# A nanobody against the FdxN element excision controlling factor protein

The nanobody covers a surface of helices, strands and loops on the bacterial FdxN element excision controlling factor protein, where tyrosines and aliphatic side chains lie beside several acidic residues.

Target sequence: MDCQVESYQAIAQEIINDYARYQPSLGEIELRAIADGDSYLLISFGWNGDRRVHSTIIHLRIVDGKFWIERDETEEGVTQDLLERNVPKSDIVLAFYHPEDRKLTEFANA

Starting nanobody: QVQLQESGGGLVQAGGSLRLSCAASGTVSGILEEGWYRQAPGKEREFVAAIVFKVLKGYADSVKGRFTISRDNAKNTVYLQMNSLKPEDTAVYYCAVTLRLPLDPGSYAYWGQGTQVTVSS

Co-folded model of the target and the binder:
Amino acid sequence: MDCQVESYQAIAQEIINDYARYQPSLGEIELRAIADGDSYLLISFGWNGDRRVHSTIIHLRIVDGKFWIERDETEEGVTQDLLERNVPKSDIVLAFYHPEDRKLTEFANA
Amino acid sequence: QVQLQESGGGLVQAGGSLRLSCAASGTVSGILEEGWYRQAPGKEREFVAAIVFKVLKGYADSVKGRFTISRDNAKNTVYLQMNSLKPEDTAVYYCAVTLRLPLDPGSYAYWGQGTQVTVSS
Repeated sequence: MDCQVESYQAIAQEIINDYARYQPSLGEIELRAIADGDSYLLISFGWNGDRRVHSTIIHLRIVDGKFWIERDETEEGVTQDLLERNVPKSDIVLAFYHPEDRKLTEFANA
Repeated sequence: QVQLQESGGGLVQAGGSLRLSCAASGTVSGILEEGWYRQAPGKEREFVAAIVFKVLKGYADSVKGRFTISRDNAKNTVYLQMNSLKPEDTAVYYCAVTLRLPLDPGSYAYWGQGTQVTVSS
């Protein structure tokens, strides 16, 4: 396994674990960090009154040595977290954009 | 850093309505929660309403059914619609945001300067 890939795996794990420690003001909502292979998720679930809450907040992948941000409901917080950890923009894919729209960004297409 | 500016406060008679606005500027990425709090003279600041992850809304029991929190993503503005106002709602209303990590040590919450709401009998 490539040393950089192992470093990126540790970064991804750290990011979702850090978010999972956040305690929302809405006390019936839980956050759970889940990792399987190179897929890293933060899910929220619980109850808001009598309404069921279940949603994916972050979905981050490592594909061919790059971060793929499939979902980020934190106002691009995951992108910023990666940049602050010195991940180059060329190693970040904004996967929530259509491939043709990624060309308009300063991040990687794939 | 985030800067928050509340507006829309004022004097209103009991049973009336007001809409508060909270405009966010500066670095707005990484916001996890946006909320409203209030403080009456001689009392502790108390929770009023919040939006978590842009979609999950919650309210204090004392305002449930009368107040509505909402968000205009294009304007980076959070609103508090206050209906059926009571004299007990008189307070300075503050908006606040919770930013992403690190959470330790200390809080990464940012607060506005507040807007006065006065409800007369």

All structures and binding outcomes here are computed, not measured. Numbering runs sequentially along each chain, without an antibody scheme. Every substitution is in the binder, and each mutant is built on and compared with the incumbent, the best design so far.

## CDR1 and its neighbours

If I introduce E33I+F53Y, does binding go down?

Prediction: Yes, it drops sharply. Binder E33 in CDR1 hydrogen-bonds to target Y22 and S25, while F53 in CDR2 packs against target Y22, L31 and I57. The mutant has no reliable pose. Isoleucine cannot make those side-chain bonds, and tyrosine brings a hydroxyl to a greasy site, so either could be responsible.

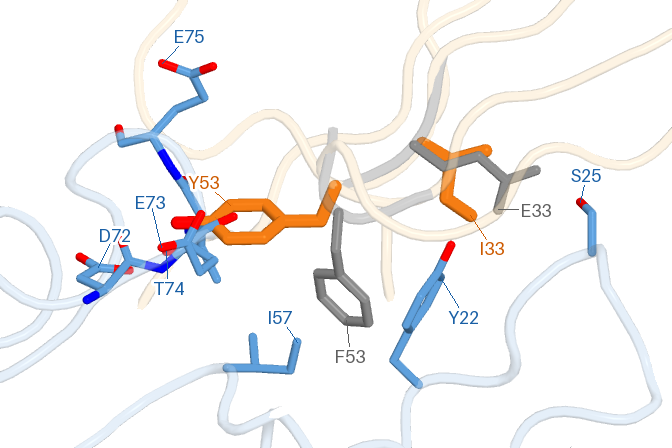
E33I+F53Y laid onto the earlier pose near target Y22, S25 and I57, with old side chains gray, new ones orange and target residues blue. In every panel, a dashed line is a polar contact in that particular model; the text counts only contacts that most of the models share.

What happens to binding in the G30N+I31R+L56A mutant?

Prediction: It likely falls a long way. In CDR1, G30 makes backbone hydrogen bonds with target T74 and E75, which I31 only brushes. L56 in CDR2 rests on target I29 and V53. No dependable pose emerges, so the cause stays unresolved.

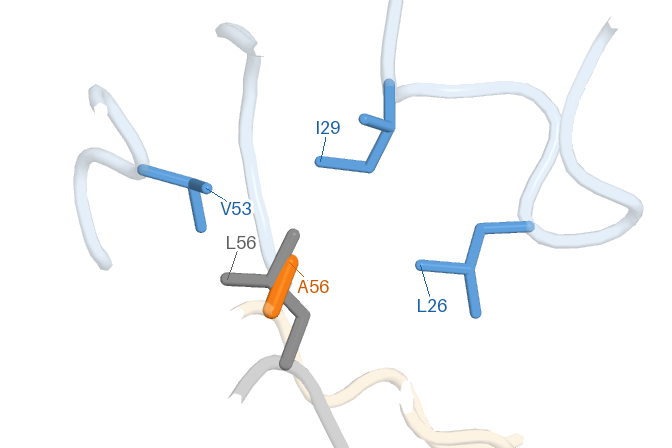
L56A beside target L26, I29 and V53.

Could E34R+P102R weaken the interaction with the target?

Prediction: Unlikely; it should strengthen it. Neither original residue holds a steady contact. R34 in CDR1 now forms a salt bridge with target E75, while R102 in CDR3 finds no lasting partner. Binder G30 shifts its backbone bonding to target E76. Added positive charge plausibly suits this acidic surface, though neither substitution is tested alone. This mutant becomes the incumbent.

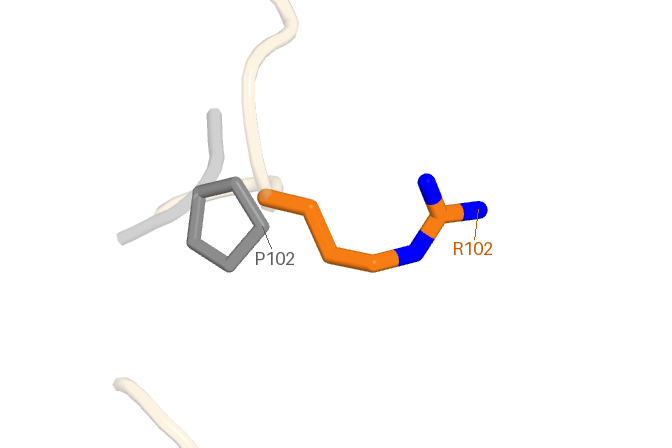
P102R, with no target residue close enough to be drawn.

Can you tell me if G30T+R34M+V52I compromises binding?

Prediction: No, binding stays about level. M34 gives up the salt bridge to target E75, while T30 trades a backbone bond to E76 for packing on Y19 and T74. In CDR2, I52 touches target Y22, P24 and L26, just as valine does. Gains and losses may cancel, and the incumbent stays.

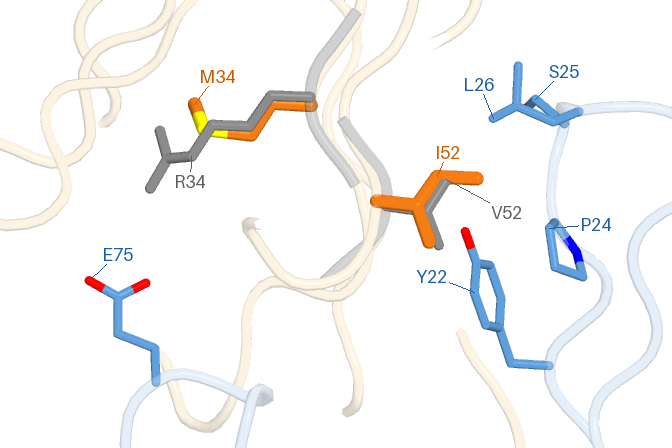
R34M and V52I among target Y22, P24, L26 and E75.

## Around the target's Y22 and L26

Assuming the F53L mutant were built, would it beat the incumbent at binding?

Prediction: Probably not; it would fall short. Binder F53 reaches target Y19, Y22, L31, I57 and T74. Leucine loses Y22 and T74, which suggests that this pocket needs the breadth of a ring as well as hydrophobicity.

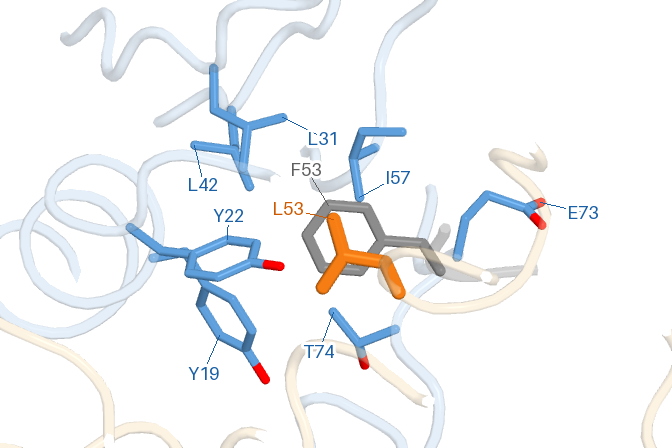
F53L among target Y19, Y22, L31, I57 and T74.

Quick sanity check on L32N+E33G: gain, loss, or wash?

Prediction: A large loss. In CDR1, L32 lies against target Y19 and Y22, and E33 hydrogen-bonds to Y22 and S25. The mutant yields no trustworthy pose, perhaps because asparagine covers aromatic rings poorly and glycine has no side chain to bond with.

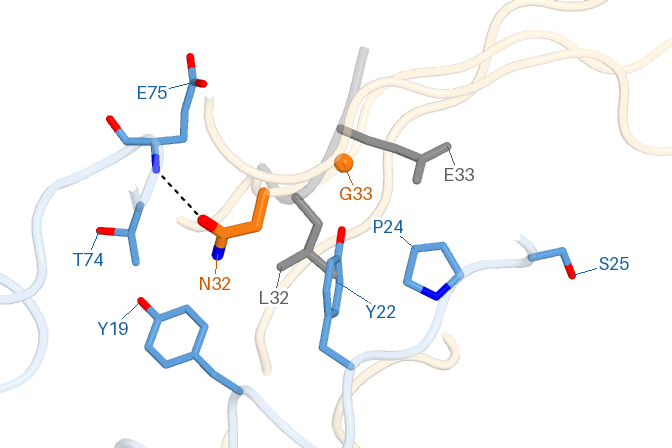
L32N+E33G near target Y19, Y22 and S25.

If I introduce G58L, does binding go down?

Prediction: No, it goes up. G58 in CDR2 only grazes target L26 and N48, whereas leucine packs against both and against I29. Nearby, the binder's backbone gains hydrogen bonds to target R51 through K57 and to N48 through Y59, while K57 releases N48. Covering a hydrophobic patch that glycine leaves open probably explains the gain. G58L is carried forward.

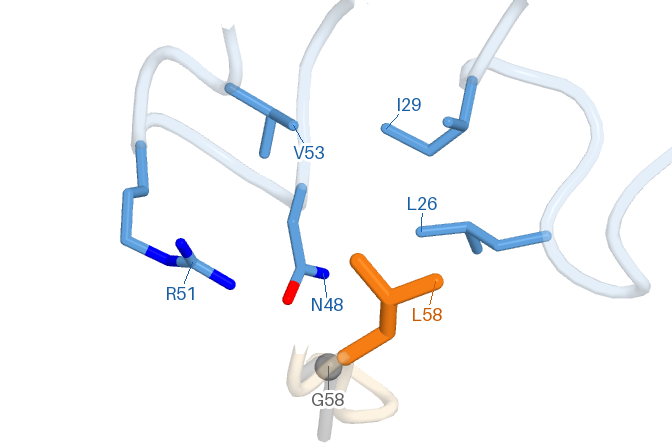
G58L beside target L26, I29 and N48.

What happens to binding with F53L, now that L58 is in place?

Prediction: It likely goes down. L53 keeps target Y19 and I57 but loses Y22, L31 and T74. Better packing elsewhere in CDR2 apparently does not replace the ring.

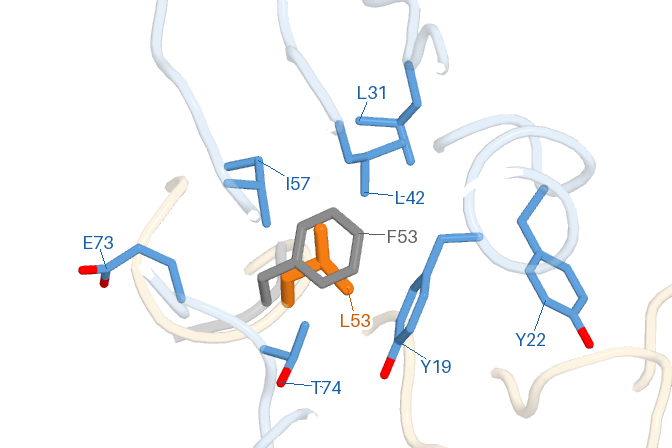
F53L with target Y19, Y22, L31, I57 and T74 around it.

## CDR3 and the aromatic patch

Could R100L+P105G weaken the interaction with the target?

Prediction: Unlikely; it should tighten it. In CDR3, R100 packs on and hydrogen-bonds to target Y19 and forms a salt bridge with D81. L100 gives up the polar bonds and packs on D18 and Y19. Position 105 only skims target R21 before, and D18 and R21 after. Leucine may suit the tyrosine's face, or glycine may let the loop settle. Both join the incumbent.

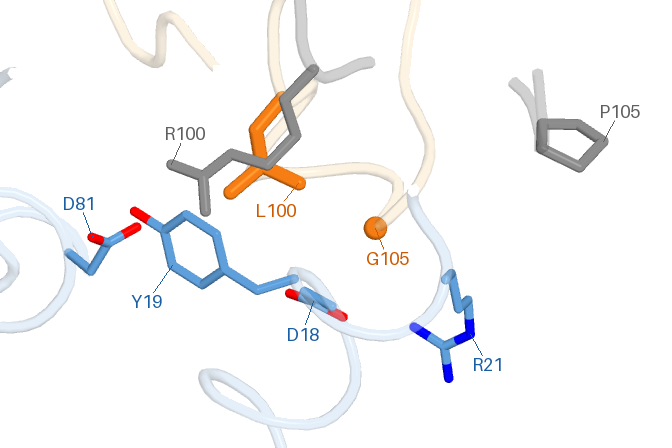
R100L+P105G near target D18, Y19, R21 and D81.

Can you tell me if F53W+Y59G compromises binding?

Prediction: Yes, badly. W53 keeps the phenylalanine's partners and adds target L42, and G59 retains the backbone bond to target N48. However, binder L58 leaves target I29, and framework K64 loses its bond to N48. These changes hardly explain so large a drop; tryptophan may crowd the pocket, or glycine may loosen CDR2.

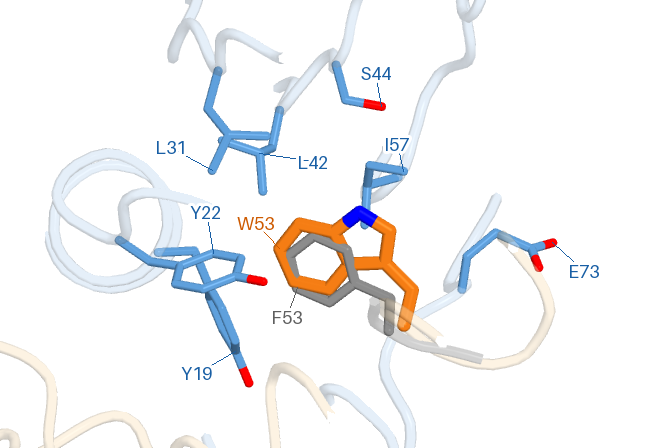
F53W among target Y19, Y22, L31, L42 and I57.

Assuming the I31V+V52T mutant were built, would it beat the incumbent at binding?

Prediction: Probably not; it would fall far short. Binder I31 rests on target E75, and V52 on target Y22. Despite the modest chemical changes, no convincing pose is found. Shortening one side chain or making the other polar might disturb the fit.

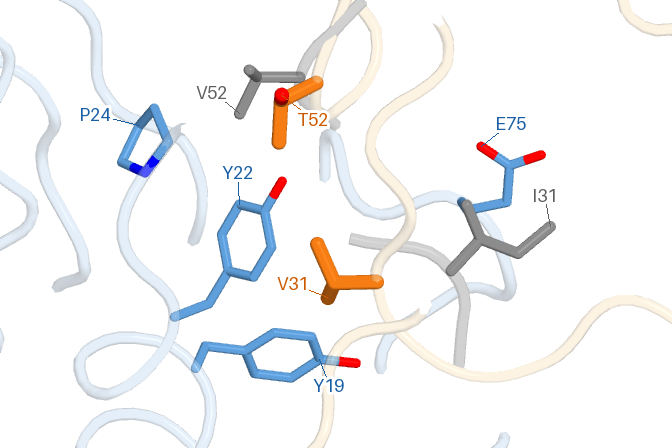
I31V+V52T near target Y22, P24 and E75.

## The target's strands and helices

Quick sanity check on V28I+V55I+K57L: gain, loss, or wash?

Prediction: A gain. V55 in CDR2 scarcely reaches target E73, but I55 packs against E73 and I57. Position 28 in CDR1 still only brushes target E76, and L57 keeps the backbone bond to target R51. Binder K54 gains packing on target T74 and E75, while L56 slips off V53. The longer reach of I55 is a plausible cause, though not isolated. All three are kept.

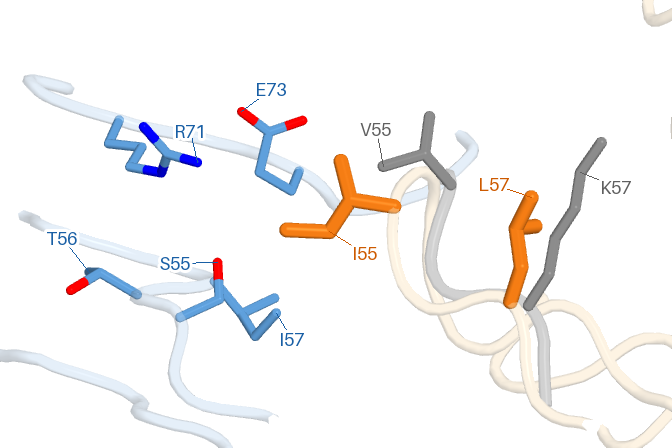
V55I and K57L beside target S55, I57, R71 and E73.

If I introduce L56I+T98K, does binding go down?

Prediction: Yes, it drops. I56 packs on target V53, which leucine now only grazes. In CDR3, K98 keeps threonine's contact with target Y22 and adds a hydrogen bond to S25. But binder V52 and F53 lose Y22, and framework Y37 loses its packing on S25. The long lysine may displace better partners.

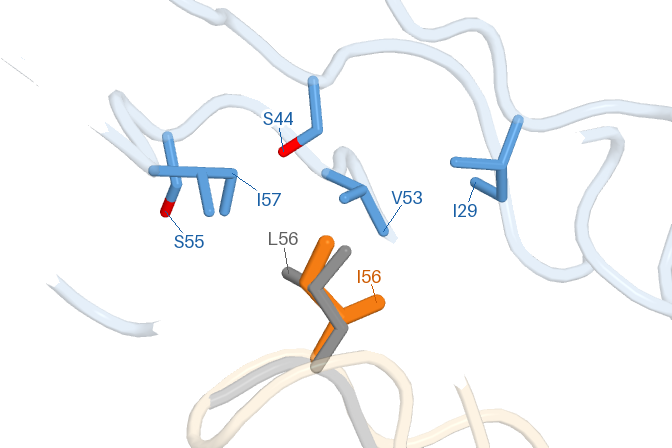
L56I near target I29, V53 and I57.

What happens to binding in the I55N+L56S+R102K mutant?

Prediction: It likely declines. N55 loses the packing on target I57 and E73, and S56 loses leucine's light touch on the strands. Binder R102 by now forms salt bridges with target D81 and E84; lysine keeps both but no longer packs on D81. Lost nonpolar contact seems the likeliest cause.

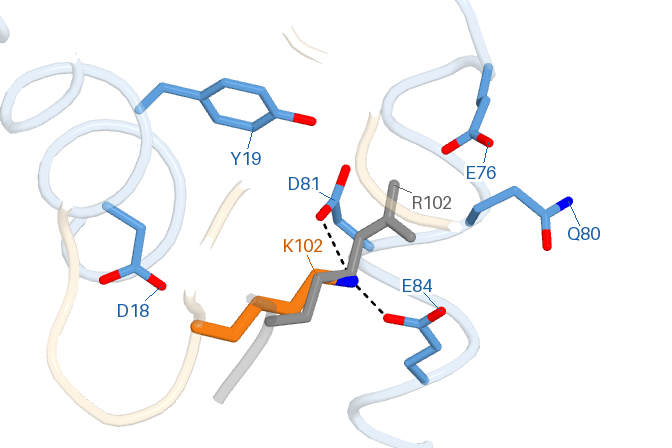
R102K near target Q80, D81 and E84.

Could S29F+S107M weaken the interaction with the target?

Prediction: Yes, it likely does. S29 in CDR1 brushes target E76, Q80 and E84, and F29 brushes only E76. M107 in CDR3 packs on target R21 and Y22, where serine has no steady contact. The contacts leave the loss unexplained, though an exposed phenylalanine may be costly.

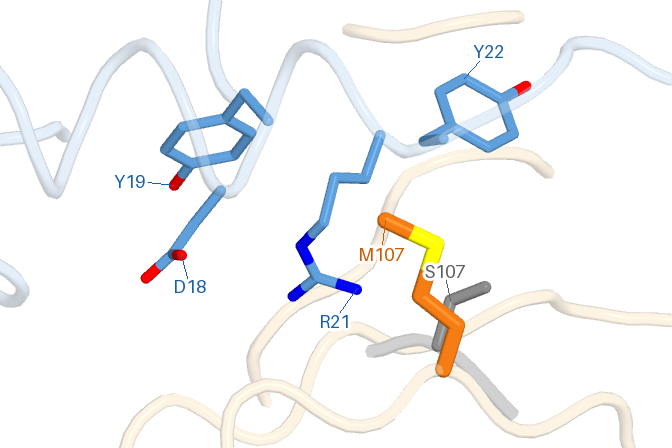
S107M beside target R21 and Y22.

Can you tell me if G30S+L56I+T98K compromises binding?

Prediction: Yes, binding weakens. S30 preserves the backbone bond to target E76, I56 packs on target V53 and I57, and K98 bonds to target S25. Once again binder V52 and F53 lose Y22, and Y37 its packing on S25. The repeat points to the L56I+T98K pair without separating the two.

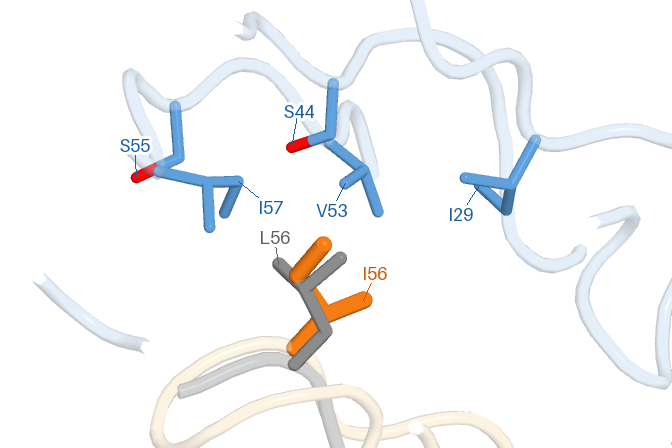
L56I among target I29, S44, V53 and I57.

## What this target wants

The best design carries V28I+E34R+V55I+K57L+G58L+R100L+P102R+P105G and is predicted to bind far better than the start.

Final nanobody: QVQLQESGGGLVQAGGSLRLSCAASGTISGILERGWYRQAPGKEREFVAAIVFKILLLYADSVKGRFTISRDNAKNTVYLQMNSLKPEDTAVYYCAVTLLLRLDGGSYAYWGQGTQVTVSS

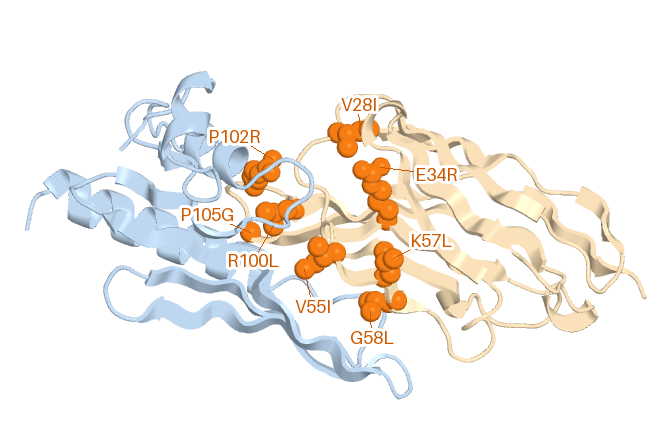
The final complex, target pale blue and binder pale orange, with side chains that differ from the start as orange spheres.

The predictions favor a hydrophobic core: binder F53 in the pocket lined by target Y19, Y22, L31 and I57, with L32, V52 and L100 against the tyrosines. Leucine at binder 58 covers target L26 and I29, and isoleucine at 55 reaches target I57. F53 and L58 have the clearest support, since both positions are tested by single substitutions.

Around that core, they favor binder E33 hydrogen-bonding to target Y22 and S25, and positive side chains facing the acids: R102 toward target D81 and E84, and R34 toward E75, although one mutant holds level without R34.

They disfavor leucine at binder 53. On the weaker evidence of combined substitutions, they also disfavor larger rings there, removal of E33, polar residues at 32, 52 or 55, and lysine at 98 paired with isoleucine at 56. Added contacts are no guarantee of better predicted binding, particularly when existing packing on target Y22 is lost.